Reading the interface of a minibinder with an AIG2 family protein

The starting design is a 65-residue minibinder that lays two helices against its target, an AIG2 family protein from Rubinisphaera.

Target sequence: MQRYSVFSTSTSRQISSEDYQARIQRILNKRQRQSTPEYLYPWTELEAESASEISIVGFGSLINPESARRTLAAESVEAAEPCIVFGARRVYNYVMSDRSFQRYGHGCKPNERGVLNVHATGLASDFFNGLLLRLKRSDIVGFRLREHGYDLVPVTFVSYAKPGQSPQLAYCLTCRNPTLHGRRTLKDGVTPHPRYHTLCEQGCRHISTEFLDFFRHTTWVPLPQPARLQENPIPAAVASPVR

Starting design: MSRALRKARRNLEFLLRQREEYAEVSRFLGPKSPSAIRVQRRYEEILDERIAHARRRLEREERRA

The two are predicted to dock like this:
Amino acid sequence: MQRYSVFSTSTSRQISSEDYQARIQRILNKRQRQSTPEYLYPWTELEAESASEISIVGFGSLINPESARRTLAAESVEAAEPCIVFGARRVYNYVMSDRSFQRYGHGCKPNERGVLNVHATGLASDFFNGLLLRLKRSDIVGFRLREHGYDLVPVTFVSYAKPGQSPQLAYCLTCRNPTLHGRRTLKDGVTPHPRYHTLCEQGCRHISTEFLDFFRHTTWVPLPQPARLQENPIPAAVASPVR
Amino acid sequence: MSRALRKARRNLEFLLRQREEYAEVSRFLGPKSPSAIRVQRRYEEILDERIAHARRRLEREERRA
């Protein structure tokens, strides 16, 4: 049974892992019972959409402009807008594949293969900060390849700087079965990949110290079985993840 | 009542419920660091600004009706 806590040196929220997991599992069960093609927006329909721009929430490495520019046009990265997403939870439960970890796992413990994911929970207590990316049609193919392990869900957001404006919709990356690739081999569960986490925090710090604090207090980690909670941030060793 | 007025009322009611639900959850959280308190206050400001905007929208629609 997977457990979660907020990944932070100082956390605003700590609930029992059983209560958290029950809430998430209930939401996932409801989504599985709904018509899947229309709710989980297929990438092929995104590519066929006639809109000149497509709004996507970047919640992890896409917050870091150096990382984002490896895939997206510079103008799309420079136009990114800080935002707040409602009714969704950011969590370190997406497990790197064995191939990706073989490439990017140098110096990491075997369970340090977690990258960020989002679950659209619909709960008033679930929110996170990110970047709204308004992608051109020409960005979509490269973006799909970079993010091939995720599906899309709609989310509601407002501007971080001007939250009194009307809320809008965007697509957000999500993975329903994020631990499937590595779960059979991991005894202690998954913890954040240290260089991936550093990349995300550097992106947030570039925006502001407040934005970094918001990221730290709205980002969850799976709890290890039955170990004590770890509150400290990842050491500052730096390497950019490859898409 | 017009469709715009009904929508404005429903939106405000939804935001007030969201704010109340967040306040309930916040009461059950444990002690918080200074930075966690700042983040909570910022999020409460965001929710309250959304409510203020929805109230102004409703007042506008009521004057039109």

On the binder's first helix, Q18 and E21 rest on target A124, Y22 on target F127 and V25 on target S125. Its second helix runs from target D213, F214 and H217 across to target I84, F86 and P163. All structures and binding changes here are computed, and none is confirmed by measurement. Each mutant is compared with the parent sequence, the best design up to that point, and every swap is in the binder.

Q: Is the S33->W/R42->W mutant predicted to gain or lose affinity?

A: It loses a great deal, and the model cannot place it reliably. Binder S33 only grazes target H217, but R42 hydrogen-bonds to the backbone of target Y160 and packs on target F214. Tryptophan may lack the flexibility to keep that bond, though either swap could be responsible.

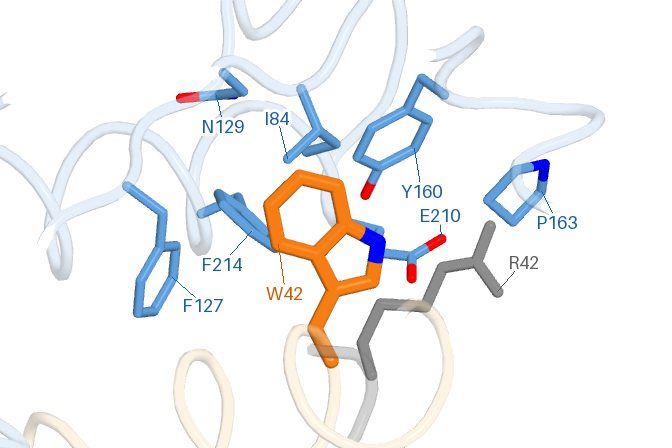
R42->W near target Y160, E210 and F214, with the old side chain gray, the new one orange and target residues blue. In every panel, a dashed line is a polar contact in that particular model; the text counts only contacts that most of the models share.

Q: Would R42->I/Y43->E be expected to mature affinity?

A: No, it erodes predicted affinity severely, leaving no dependable pose. Isoleucine cannot make the side-chain hydrogen bond of binder R42, and glutamate puts a charge where Y43 meets target F86 and F127. Both are plausible costs.

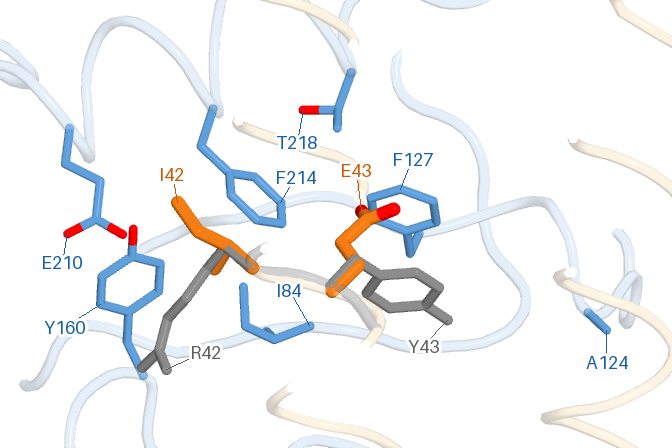
R42->I/Y43->E near target F127, Y160 and F214.

Q: In the model, does V25->F/I37->V tighten or loosen the complex?

A: It tightens it, and this mutant becomes the parent sequence. The binder shifts, with F25 lying on target S125 as valine did, while position 37 makes no lasting contact before or after. The larger ring may cover more surface, but neither swap is tested alone.

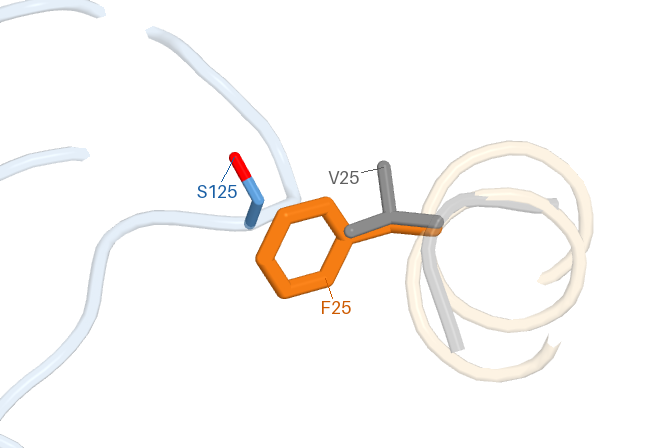
V25->F beside target S125.

Q: Is the F25->V/E49->D mutant predicted to bind worse?

A: Yes, far worse, with no settled pose. Binder F25 gives up its ring at target S125. In the parent, E49 hydrogen-bonds to the backbone of target G164, which the shorter aspartate may not reach. The starting design docks with V25, so that residue seems unlikely to be the whole explanation.

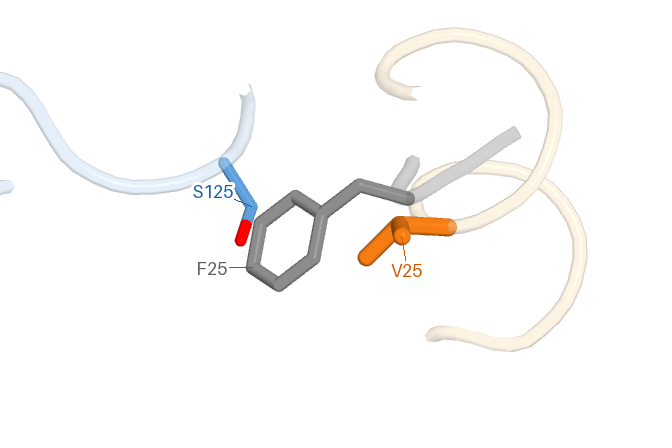
F25->V beside target S125.

Q: Does Y43->F sacrifice predicted binding strength?

A: Yes, heavily, and the binder no longer docks convincingly. Binder Y43 packs on target F86, F127 and F214, an aromatic patch that ought to suit phenylalanine too. The contacts do not explain why losing the hydroxyl costs so much.

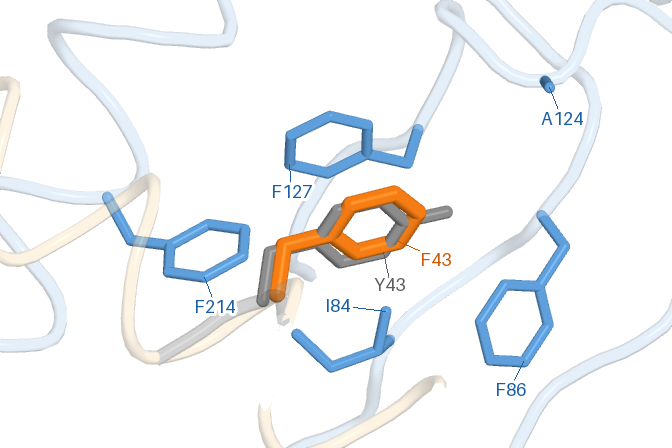
Y43->F among target F86, F127 and F214.

Q: Does the Q18->F mutant gain or lose modelled affinity?

A: It gains, and becomes the parent sequence. Binder Q18 touches only target A124, whereas F18 also reaches target F86 and L123, nonpolar neighbours that probably favor a ring over an amide. As the binder moves, its Y22 meets target S125 and its Y43 gains a hydrogen bond to the backbone of target A124.

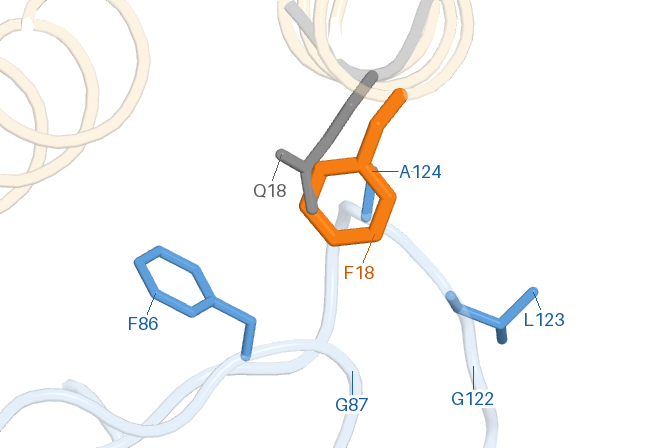
Q18->F near target F86, L123 and A124.

Q: Would the predictions count E21->L/H53->E as affinity-maturing?

A: No, affinity falls steeply and the placement becomes uncertain. Binder E21 only brushes target A124, while H53 hydrogen-bonds to target S166 and the backbone of target G164. Glutamate cannot normally donate a hydrogen bond as histidine can, which makes it a suspect, though L21 may contribute.

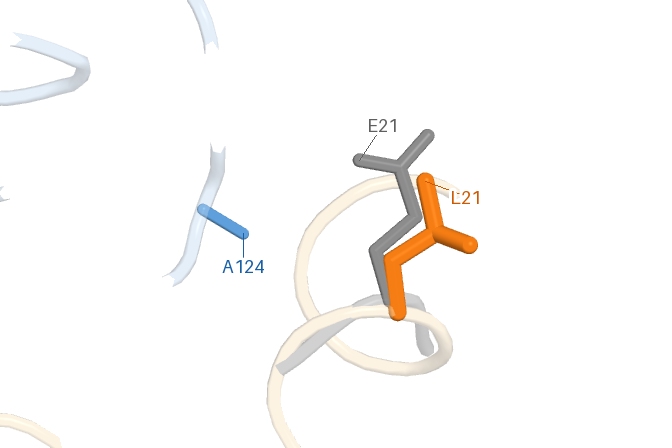
E21->L beside target A124.

Q: With F18 now in place, does Y43->F tighten or loosen the modelled complex?

A: It loosens it greatly. Binder F43 packs on target I84, F86, F127 and F214 but cannot keep the hydrogen bond to target A124. The binder shifts, and its Y22, S35 and A36 lose their packing on target S125, D213 and H217 respectively. Extra local packing seems not to make up for losses elsewhere.

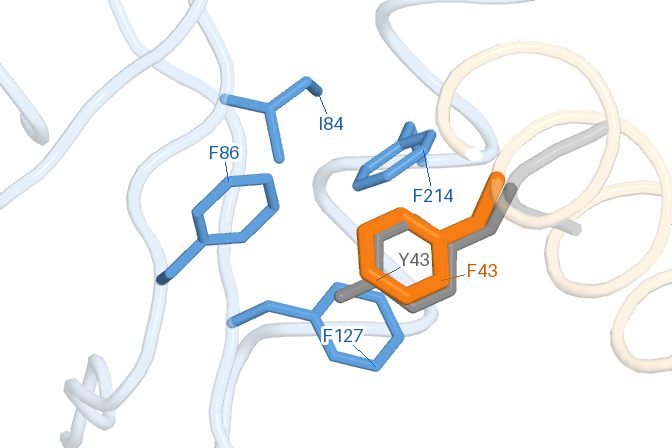
Y43->F among target I84, F86, F127 and F214.

Q: Is E21->L/Y43->A expected to bind worse?

A: Yes, much worse, and no reliable pose emerges. Alanine at binder position 43 removes both the ring against target F86 and F127 and the bond to target A124. That looks costlier than replacing the peripheral E21, but the effects are not separated.

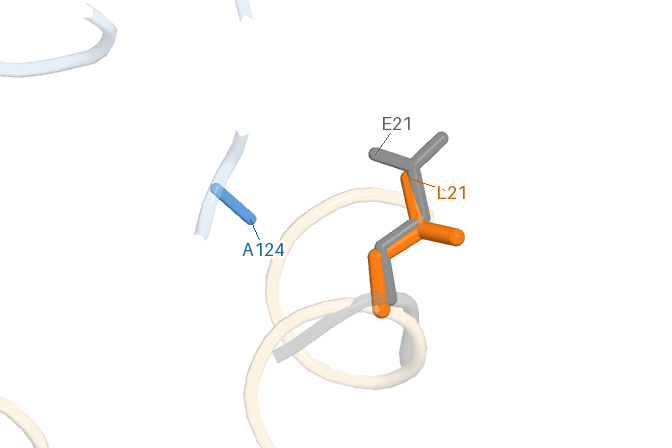
E21->L beside target A124.

Q: Does S35->I/A36->I give up computed binding strength?

A: Yes, a great deal, and the model finds no convincing fit. Binder S35 packs on target D213 and hydrogen-bonds to target H217, while A36 sits against that histidine and bonds to it through its backbone. Branched isoleucines probably crowd this close approach, and the serine hydroxyl is lost.

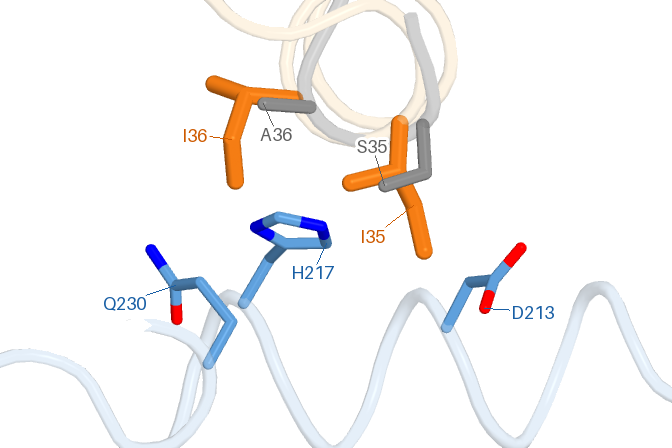
S35->I/A36->I near target D213 and H217.

Q: Is the Y43->F/R50->A mutant predicted to gain or lose affinity?

A: It gains, and becomes the parent sequence. Binder F43 again trades the bond to target A124 for packing on target I84, F86, F127 and F214. Binder R50 lay on target F86 and P167, whereas A50 only skims target V158 and Q165. In the shifted pose, binder N11 reaches target P167 and binder F14 reaches target F86 and T156, although F18 leaves target L123 and Y22 leaves target A124 and S125.

Y43->F alone fares badly in the same parent, so adding R50->A makes the difference, perhaps by clearing room for the first helix. Whether it would help without F43 is unknown.

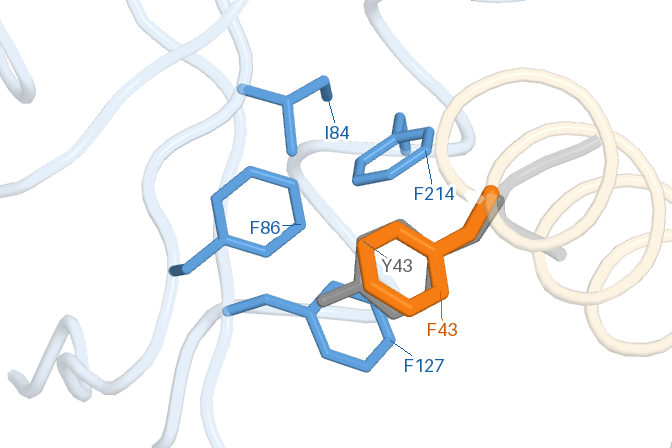
Y43->F against target I84, F86, F127 and F214.

Q: Would F14->L/R42->K mature affinity in the model?

A: No, it erodes it sharply, and the pose changes. Binder L14 keeps target F86 but loses T156. Binder K42 packs on target Y160, E210 and F214, yet lacks arginine's hydrogen bond to the Y160 backbone and its salt bridge with E210. Keeping the charge does not keep these bonds, though the smaller residue at 14 may share the blame.

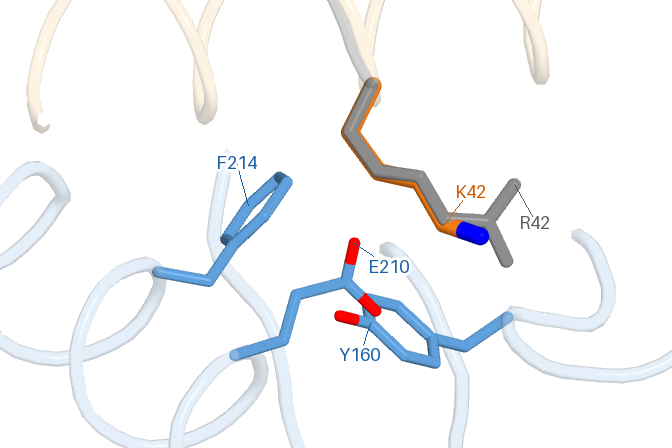
R42->K near target Y160, E210 and F214.

Q: Does F43->V/H53->V tighten or loosen the computed complex?

A: It loosens it greatly. Binder V43 retains target F127 and F214 but loses I84 and F86. Binder V53 touches only target G164, without histidine's hydrogen bonds. The binder shifts, its L15 leaving target F86 and its A36 leaving target H217. Valine appears too short at both sites.

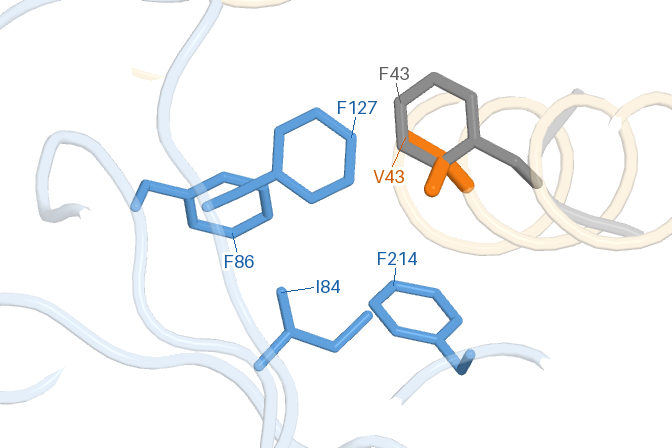
F43->V among target I84, F86, F127 and F214.

Q: Is the V39->L/E49->L mutant predicted to bind worse?

A: Yes, far worse. The partners are unchanged, with binder L39 on target D213, F214 and H217 and binder L49 on target P163. However, the pose moves and binder A36 loses its packing on target H217. The longer residue at 39 may push the helix away, though L49 could also matter.

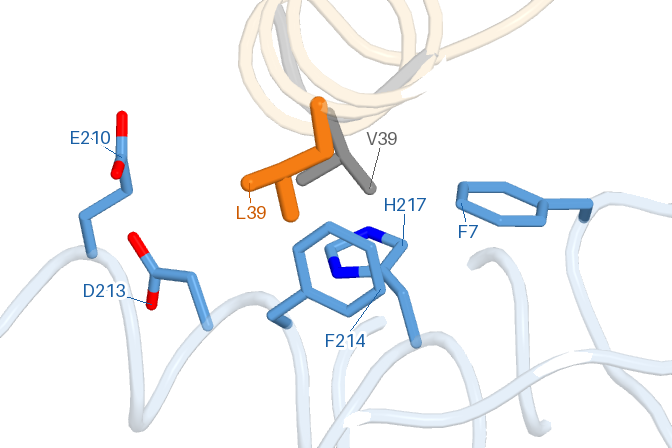
V39->L near target D213, F214 and H217.

Q: Does E21->V sacrifice modelled binding strength?

A: Yes, it does. Binder V21 packs on target A124, which glutamate hardly reaches, so the contacts do not explain the loss. One possibility is that valine supports a helix less well.

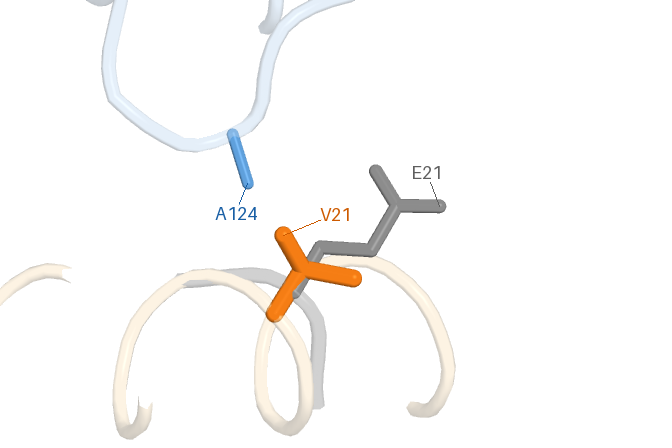
E21->V beside target A124.

Q: Does the F25->I mutant gain or lose predicted affinity?

A: Neither; it is about level, and the parent sequence stays. Binder I25 packs on target A124 and S125 just as F25 does, suggesting that this spot needs no aromatic ring.

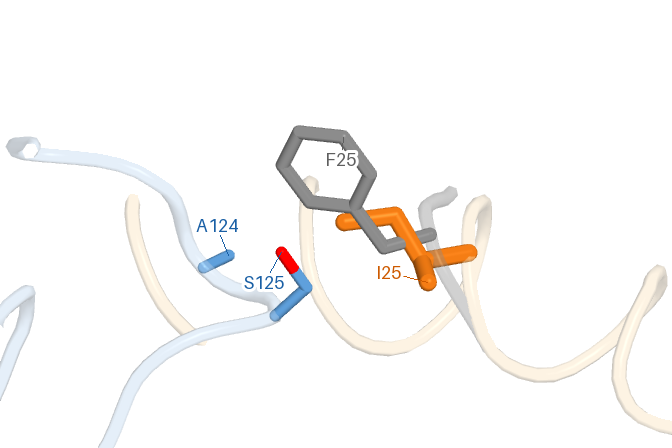
F25->I beside target A124 and S125.

Q: Would I46->K/R57->F be expected to mature affinity?

A: No, predicted affinity declines. Binder I46 packs on target I84 and Y160, while K46 packs on target I84 and V158 and hydrogen-bonds to the backbone of target S159 and K162. Binder F57 loses arginine's faint touch on target S166. The shifted binder gains packing on target G87, D213 and Y160, but its N11, Y22 and R42 lose packing on target P167, F127 and E210 respectively. The new bonds may not repay the cost of partly burying a charge.

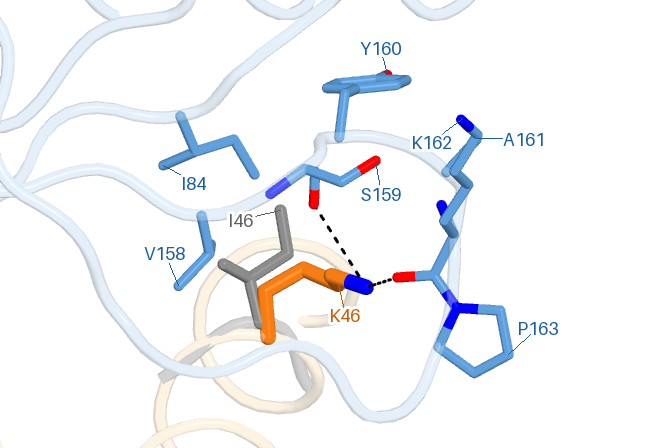
I46->K near target I84, V158, S159 and K162.

The best design overall carries Q18->F/V25->F/I37->V/Y43->F/R50->A. It is predicted to bind far better than the starting design, with a confidently modelled interface.

Final design: MSRALRKARRNLEFLLRFREEYAEFSRFLGPKSPSAVRVQRRFEEILDEAIAHARRRLEREERRA

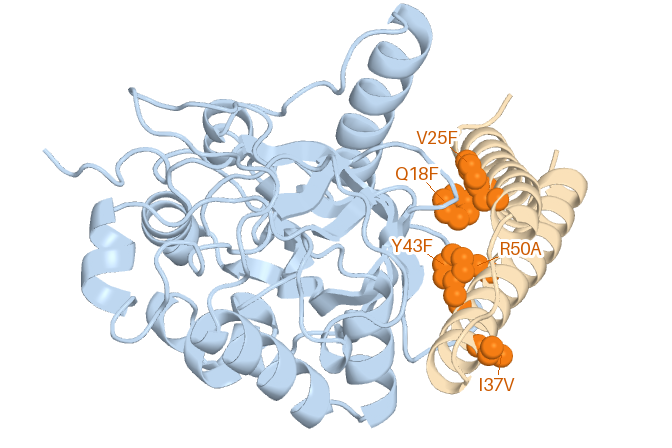
The final complex, with the target pale blue, the binder pale orange and side chains that differ from the start as orange spheres.

The predictions favor nonpolar cover for target F86 and its neighbours, supplied by binder F14, L15, F18, Y22, F43, I46 and L47. Position 43 appears to need a ring, with phenylalanine favored only alongside A50. Position 25 accepts phenylalanine or isoleucine against target A124 and S125.

Around that core, they favor small residues at binder 35 and 36 and valine at 39 against target H217, arginine at 42 for target Y160 and E210, and histidine at 53 for target G164 and S166. These preferences come from paired swaps and are less certain. The modelled results argue against adding bulk near target H217, shrinking the ring at binder 43, replacing E21 with valine and, more tentatively, changing E49 or putting lysine at 46.